The target is dynein light chain from Oligohymenophorea.

Target sequence: MENKDDRNKISVKGLDMTTDMEADAYEIALKALDRFSIEKDMAQYIKNEFDRLHEKYWHCIVGKQFGSSVTHDSKHYIYFYIGEMSFLLYRFG

Starting nanobody, numbered sequentially along the chain: QVQLVESGGGLAKPGGSLRLSCVATGTPFRIGAMGWYRQAPGKDRELVAEIFSSGYIDYADSVKGRFTISRDDAKNAVYLQMSDLKSEDTAVYYCNIYEHKYGGDEVTRKSYWGQGTRVTVSS

Backbone model:
């Protein structure tokens, strides 16, 4: 939107994740928002980076409106908003 | 208030080395990303290297293999080891960090910049 401070405010809706991994999720999501305009491409980018950094298998959903219910590995789940965009990121398998 | 103190710049010859240091003072809540940017005369500021709290590192193509970024979270410090310096590395180098502040269900991300440290590479 017009206010760039919206990208500096992250609304956390669900969290079961280590501190360092949580920080990565925010920074990588911001890179995704900066580099891509299509939510699928953002999700692919985030999932691939987490598979590389934090052991597979990660799953990522990016969108403005969705419900979700997932099973996840302990300490491998985060659900957050940056502006209107929500990000579900978790590991399972 | 978080403040960044940079050091380690100066004059070097081509092929030489310098090590830049940046220390965050003022008790930052938690630091997410730390990095180095540079700005040569008449040019835009560009990313040189960045490092996340997890250890994820990204380098500009122009410095890969020559520069190494590292961080020390106990000291809230970030370093740039510059090797095989070239004249195109001449610039003012700026330290940048992103503080993550947690409150309730929100995380606020705030950036801080150093004043810059000058690096000159000339024969």
């Amino acid at each position: 939107m017009e206010n760039k401070d919206d990208r500096n405010k992250i609304s956390v809706k669900g969290l079961d994740m280590t501190t360092d991994m949580e920080a990565d999720a925010y920074e990588i999501a911001l890179k995704a928002l900066d580099r891509f305009s299509i939510e699928k491409d953002m999700a692919q980018y985030i999932k691939n980076e987490f598979d590389r950094l934090h052991e597979k298998y990660w799953h990522c959903i990016v969108g403005k409106q969705f419900g979700s219910s997932v099973t996840h590995d302990s300490k491998h789940y985060i659900y957050f908003y940056i502006g209107e965009m929500s990000f579900l990121l978790y590991r399972f398998g | 208030q978080v403040q960044l103190v940079e050091s380690g710049g100066g004059l070097a010859k081509p092929g030489g080395s310098l090590r830049l240091s940046c220390v965050a003072t003022g008790t930052p809540f938690r630091i997410g990303a730390m990095g180095w940017y540079r700005q040569a005369p008449g040019k835009d500021r560009e990313l040189v290297a960045e490092i996340f709290s997890s250890g994820y590192i990204d380098y500009a193509d122009s410095v890969k293999g020559r520069f190494t970024i590292s961080r020390d979270d106990a000291k809230n410090a970030v370093y740039l080891q510059m090797s095989d310096l070239k004249s195109e590395d001449t610039a003012v180098y700026y330290c940048n960090i992103y503080e993550h502040k947690y409150g309730g269900d929100e995380v606020t991300r705030k950036s801080y910049w150093g004043q810059g440290t000058r690096v000159t590479v000339s024969s």

All structures and binding effects described here are computed predictions, and none has been measured.

## Step 1: Y56, H100, V107

The starting nanobody, the first reference, receives the swaps Y56->H in CDR2 and H100->V and V107->K in CDR3. Y56 touches target E49 and L53. H100 lies against target helix residues A23, Y26 and E27, while V107 packs against target I10 and Y26.

Predicted affinity decreases sharply, and the reference stands. The pose shifts, V100 hardly reaches the target, and K107 loses target Y26. Weaker packing on the helix is a plausible cause.

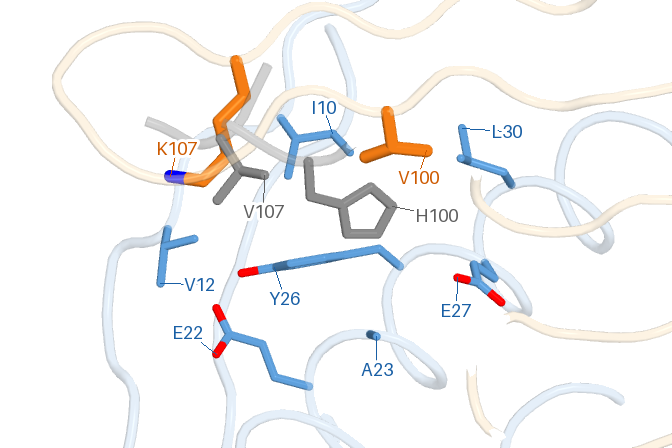
V107->K and H100->V near target I10, Y26 and E27, with old side chains gray, new ones orange and target residues blue. Each close-up shows one of several predicted models, with close polar atoms joined by dashes; the text counts only contacts that most of the models share.

## Step 2: R30, F52, D105

The swaps are R30->H, F52->Y and D105->T. R30, in CDR1, rests on target T19, F52 covers target E27, I28 and K31, and D105 makes a backbone hydrogen bond with target V12.

Predicted affinity is essentially unchanged, so the reference stays. H30 adds a hydrogen bond to target D20, and Y52 lies on target D24 and I28. T105 keeps the backbone bond, which needs no particular side chain.

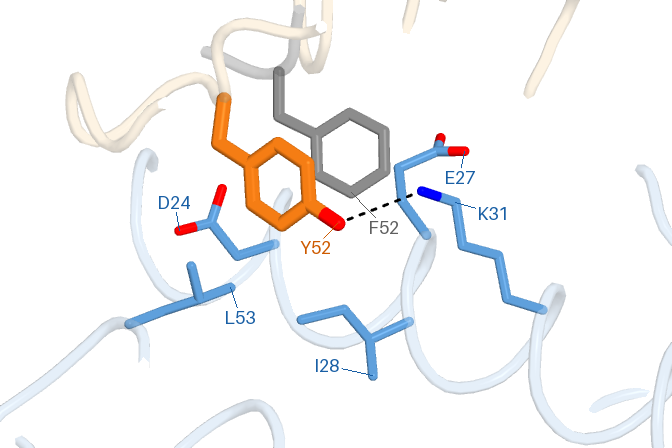
F52->Y beside target D24, E27, I28 and K31.

## Step 3: Y98, H100

Y98->V replaces a CDR3 residue that only grazes target E27, and H100->F replaces one that packs on the helix and hydrogen-bonds to that glutamate.

Predicted affinity increases, making this the new reference. V98 packs against target E27, and F100 retains target A23, Y26 and E27 without the hydrogen bond. Nonpolar packing may suit this helix face, though either swap could be responsible.

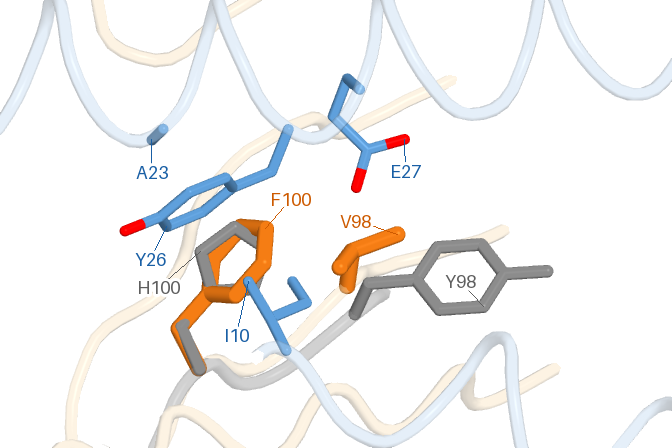
H100->F and Y98->V against target A23, Y26 and E27.

## Step 4: F100, R109

F100->W enlarges the ring on the helix. R109->K alters a CDR3 residue that bonds to the backbone of target N8, packs on target N8 and L30, and forms a salt bridge with target E27.

A large decrease in predicted affinity leaves the reference in place. W100 trades target A23 for I10 and hydrogen-bonds to target E27. K109 loses both the salt bridge and target L30, suggesting that charge cannot replace arginine's reach.

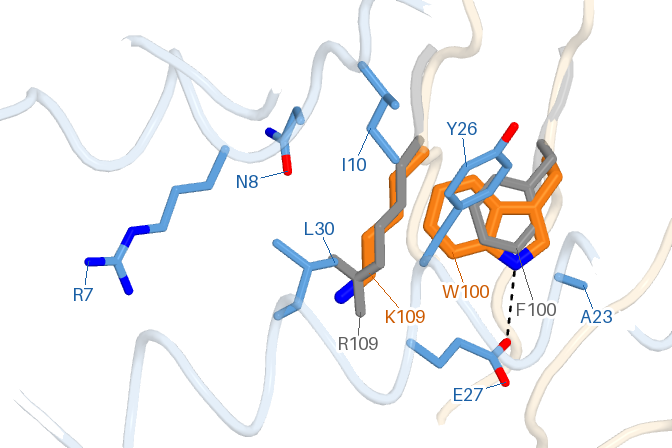
F100->W and R109->K among target N8, I10, Y26, E27 and L30.

## Step 5: R30, F52, D105

This step combines R30->K, F52->Y and D105->E. The old residues touch, respectively, target T19, the target's D24, I28 and K31, and the backbone of target V12.

Predicted affinity holds steady, and the swaps are not kept. All three conservative replacements preserve those contacts, which probably explains the indifference.

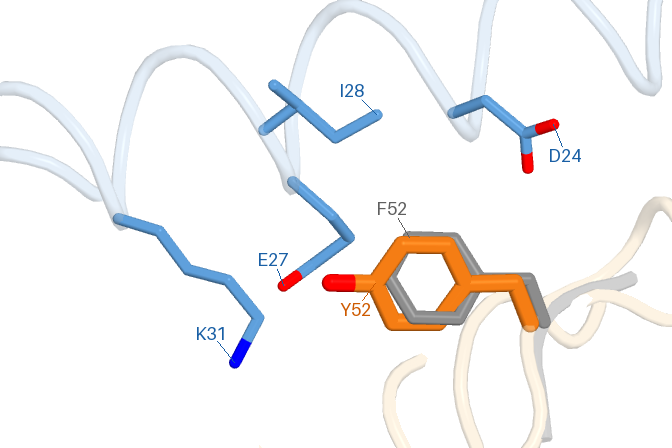
F52->Y next to target D24, I28 and K31.

## Step 6: S53, Y102

S53->A and Y102->R change two loosely engaged residues. S53 skims target D20, A23 and D24, and Y102 skims target T19, E22, A23 and Y26.

The pair increases predicted affinity and becomes the reference. A53 packs on target D20 and hydrogen-bonds through its backbone to target D24, while R102 forms a salt bridge with target E22. Both appear to turn marginal contacts with this acidic helix into firm ones.

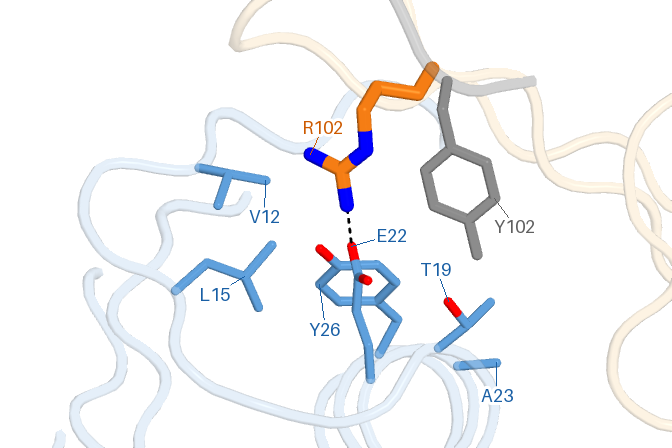
Y102->R near target T19, E22, A23 and Y26.

## Step 7: R102, D105, R109

R102->E, D105->Y and R109->M affect the salt bridges to target E22 and E27 and the residue paired with target V12.

Predicted affinity decreases steeply, and the reference is retained. E102 now faces the like charge of target E22. M109 packs on target I10, Y26 and L30 but cannot form a salt bridge. Y105 keeps its backbone bond, so the electrostatic changes are the likelier cause.

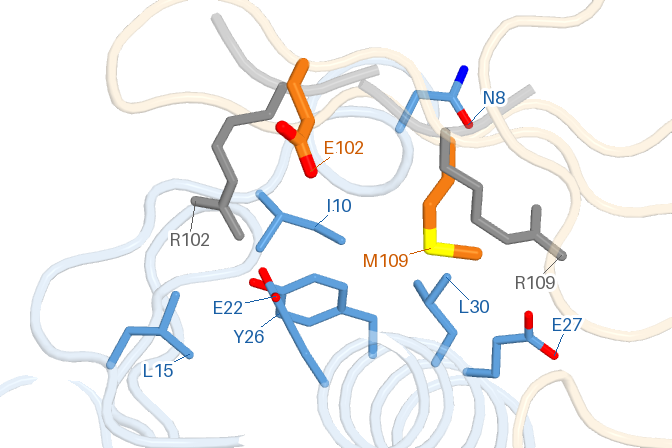
R109->M and R102->E with target I10, E22, Y26, E27 and L30.

## Step 8: A53, V98, R109

The swaps are A53->K, V98->N and R109->H. A53 contacts target D20 and D24, V98 packs on target E27, and R109 bridges to that same glutamate.

The design is set aside because predicted affinity decreases. N98 still touches target E27, but K53 loses the bond to target D24 and H109 loses the salt bridge. Either loss could contribute.

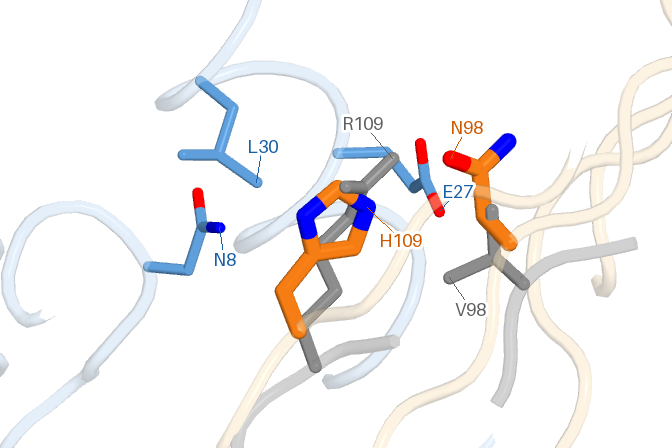
R109->H and V98->N near target N8, E27 and L30.

## Step 9: R30, Y56, D105

R30->H and D105->Y, facing target T19 and V12, accompany Y56->F. In this reference Y56 hydrogen-bonds to target R52 and packs on target R52 and L53.

There is no appreciable change in predicted affinity, and none in the reference. F56 keeps only target L53, while binder D58 bridges to target R52 and H30 bonds to target D20. The tyrosine hydroxyl seems dispensable, or its loss is offset.

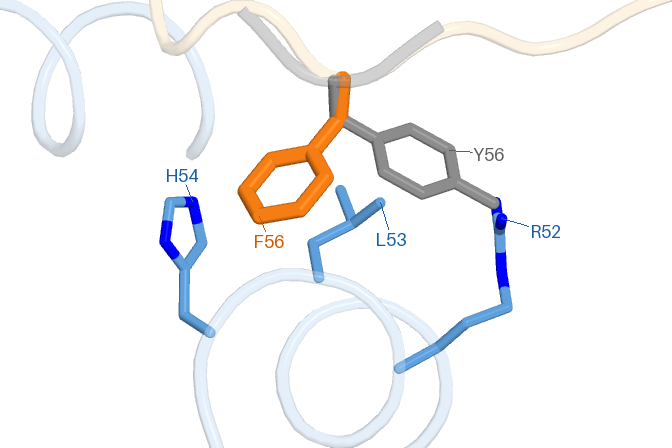
Y56->F beside target R52, L53 and H54.

## Step 10: D105, R109, Y112

Here D105->Y and R109->Q change the residues paired with target V12 and N8, and Y112->P changes one without steady target contact.

Predicted affinity decreases greatly, so the reference remains. The pose moves: Q109 is almost disengaged, Y105 pairs with target I10, and binder V107 loses its bond to that residue. Removing the arginine, or constraining the backbone with proline, may throw CDR3 out of register with the target strand.

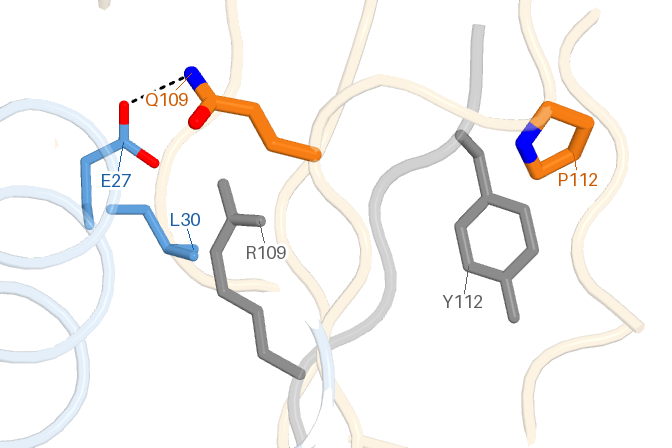
R109->Q and Y112->P near target E27 and L30, with the old binder laid onto the new pose.

## Step 11: F52, A53, R102

F52->Y, A53->G and R102->K are made together. F52 covers target D24, I28, K31 and L53, A53 contacts target D20 and D24, and R102 pairs with target E22.

With a decrease in predicted affinity, the swaps are dropped. Y52 hydrogen-bonds to target K31 but leaves target I28 and L53, G53 makes little contact, and K102 keeps the salt bridge. Since Y52 was tolerated earlier, suspicion falls on the missing methyl group or the lysine.

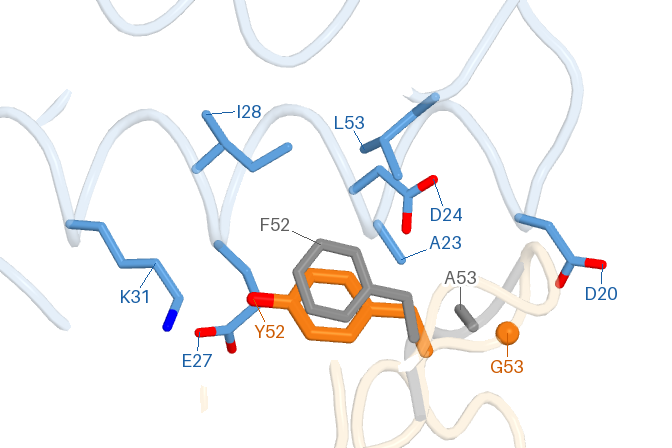
F52->Y and A53->G near target D20, D24, I28 and K31.

## Step 12: F52, D105, E106

F52->L removes the ring spanning target D24, I28, K31 and L53. D105->G and E106->T alter the residue paired with target V12 and its neighbor, which brushes target K9 and I10.

Predicted affinity stays about level, and the reference carries on. L52 packs only on target D24, and T106 remains peripheral. Even G105 holds the bond to target V12, consistent with a role confined to the backbone.

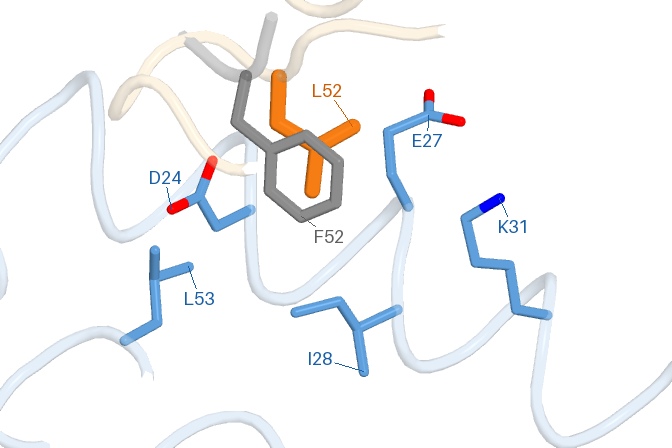
F52->L beside target D24, I28, K31 and L53.

## Step 13: V98, F100, S111

The swaps are V98->L, F100->I and S111->N. V98 touches target E27, F100 spans target A23, Y26 and E27, and S111 has no stable contact.

Predicted affinity decreases, leaving the reference as it is. L98 keeps its contact and N111 just reaches target N8, while I100 retains only target A23. Like valine, isoleucine branches close to the backbone and may fit poorly here.

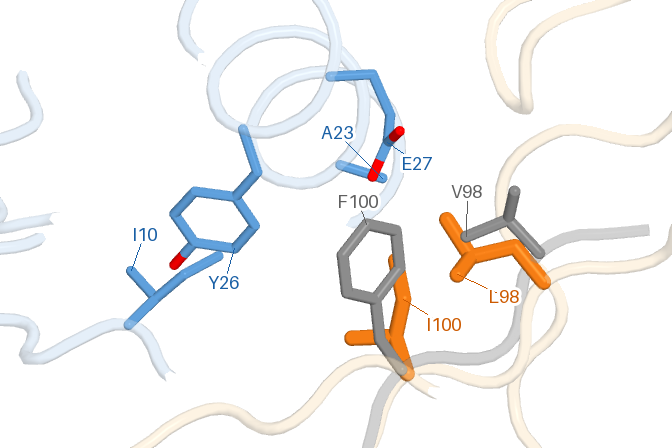
F100->I and V98->L against target A23, Y26 and E27.

## Step 14: R102, R109, Y112

R102->Y and R109->G replace the arginines paired with target E22 and E27, while Y112->F changes a residue with no lasting contact.

The result is a large decrease in predicted affinity, and the design is discarded. Y102 packs on target Y26, G109 keeps only its backbone bond to target N8, and F112 grazes target R7. Losing both salt bridges probably outweighs the new packing.

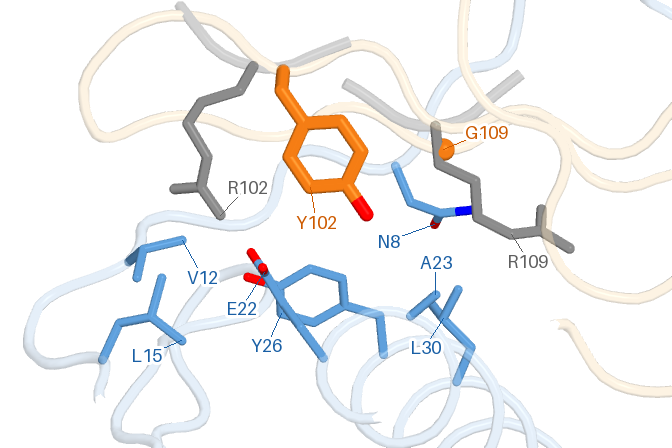
R109->G and R102->Y near target N8, E22, Y26 and L30.

## Step 15: R30, F52, E106

This step makes R30->F, F52->L and E106->I. R30 touches only target T19, F52 covers target D24, I28, K31 and L53, and E106 lightly brushes the target strand.

Predicted affinity increases, and this design takes over as the reference. F30 spreads across target T19, D20 and A23, L52 contacts target D24, E27 and I28, and I106 packs on target S11. L52 appeared in a neutral step earlier, so the added nonpolar contact at 30 or 106 is the likelier source.

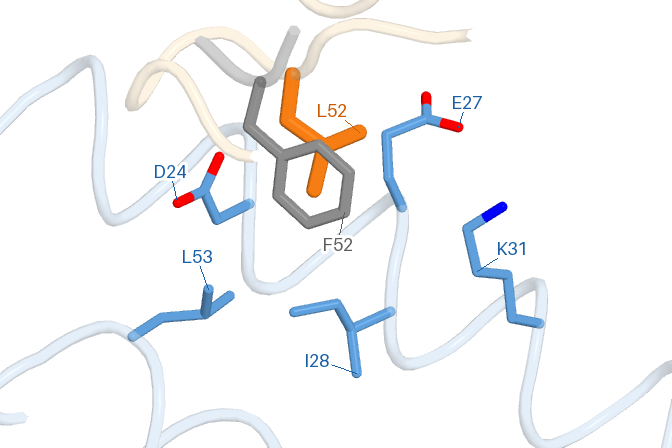
F52->L next to target D24, E27 and I28.

## Step 16: L52, S54, Y56

L52->F, S54->D and Y56->R all lie in CDR2. L52 packs on target D24, E27 and I28, S54 hydrogen-bonds twice to target D24, and Y56 contacts target R52 and L53.

Predicted affinity decreases markedly, and the reference holds. F52 makes little contact, D54 sits near acidic target D24 without the hydrogen bonds, and R56 approaches basic target R52. The two like-charge pairings probably push the loop away.

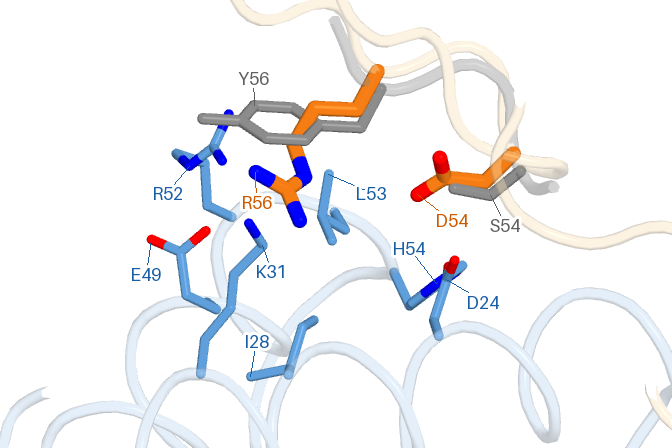
Y56->R and S54->D near target D24, R52, L53 and H54.

## Step 17: I31, Y56, F100

The swaps are I31->L, Y56->G and F100->L. I31, in CDR1, has no steady contact, Y56 engages target R52 and L53, and F100 touches target I10, A23, Y26 and E27.

An increase in predicted affinity makes this the reference. L31 remains off the interface, G56 scarcely meets target L53, and L100 keeps only target A23. Binder A53 regains its backbone bond to target D24. The mostly reduced contacts do not explain the gain, although smaller side chains may let the loops settle.

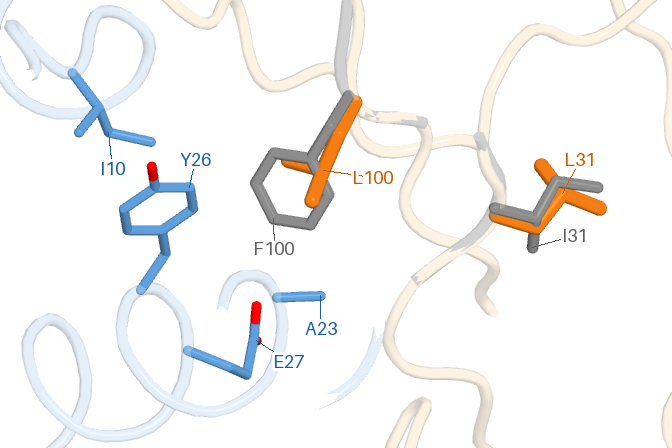
F100->L and I31->L, with target I10, A23, Y26 and E27.

## Step 18: F30, L100

F30->L shrinks the side chain covering target T19, D20 and A23, and L100->I reshapes the other residue packed on target A23.

Predicted affinity decreases, so neither swap is carried forward. L30 of the binder reaches only target T19, and I100 merely grazes target Y26. Both lose their packing on target A23, a likely cost.

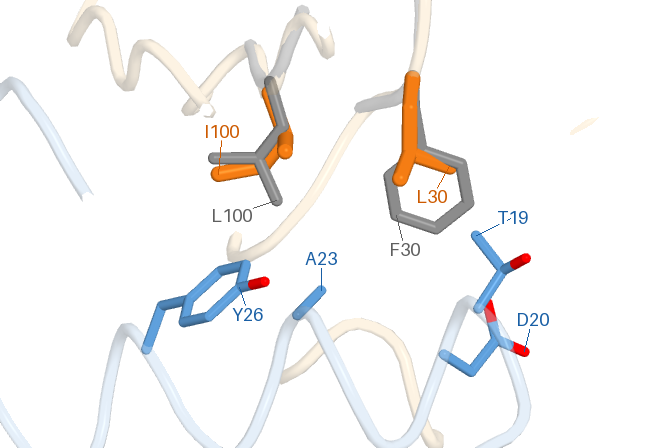
F30->L and L100->I near target T19, D20, A23 and Y26.

## Step 19: R102, R109

R102->K changes the partner of target E22, and R109->P replaces the residue that engages target N8, E27 and L30.

Again predicted affinity decreases, and the reference is kept. K102 preserves its salt bridge. P109 packs on target I10 and L30 but lacks both a charge for target E27 and a backbone NH, and the bond to target N8 disappears. These losses plausibly account for the decline.

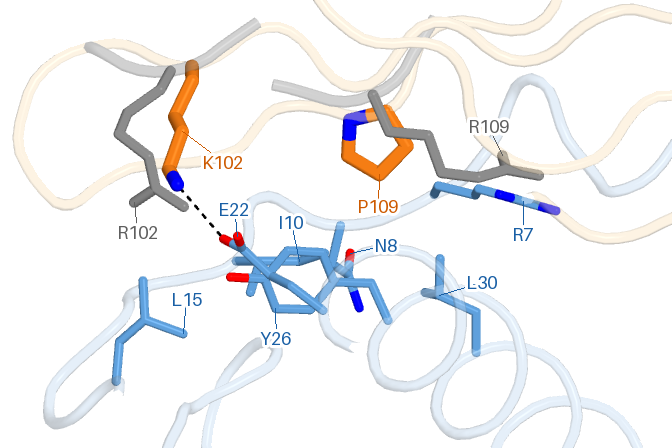
R109->P and R102->K among target N8, I10, E22 and L30.

## What the target favors

The best design comes from step 17, with predicted affinity far above the start. It carries R30->F, I31->L, F52->L, S53->A, Y56->G, Y98->V, H100->L, Y102->R and E106->I.

Final sequence: QVQLVESGGGLAKPGGSLRLSCVATGTPFFLGAMGWYRQAPGKDRELVAEILASGGIDYADSVKGRFTISRDDAKNAVYLQMSDLKSEDTAVYYCNIVELKRGGDIVTRKSYWGQGTRVTVSS

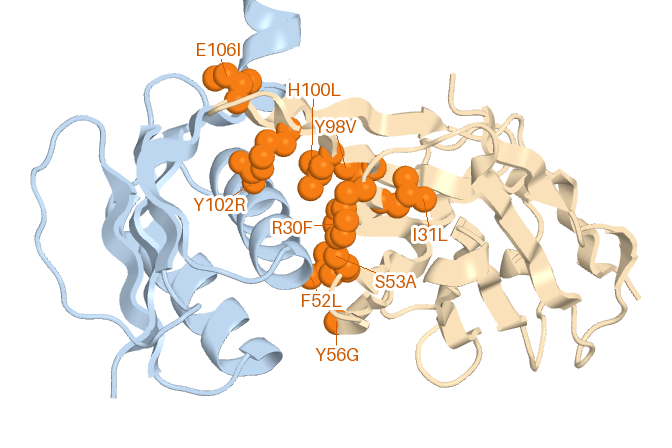
The final complex, with the target pale blue, the binder pale orange and side chains that differ from the start as orange spheres.

The predictions favor a CDR3 whose backbone at 105, 107 and 109 pairs with target V12, I10 and N8. The side chain at 105 can vary widely, while nonpolar I106 and V107 pack along the strand. Arginine is preferred at 109, where it reaches target E27 and L30: every design replacing it has lower predicted affinity, although none changes it alone. Arginine is also favored at 102, opposite target E22.

Along the target helix, the predictions favor phenylalanine at binder position 30, leucine or phenylalanine at 52 and 100, and small residues at 53 and 54, with serine 54 bonding to target D24. Binder E50 pairs with target K31, though it is never varied, and position 56 needs no large side chain. The changes to avoid appear to be valine or isoleucine at 100, acidic residues facing target E22 or D24, a positive charge facing target R52, and anything that disturbs the strand pairing.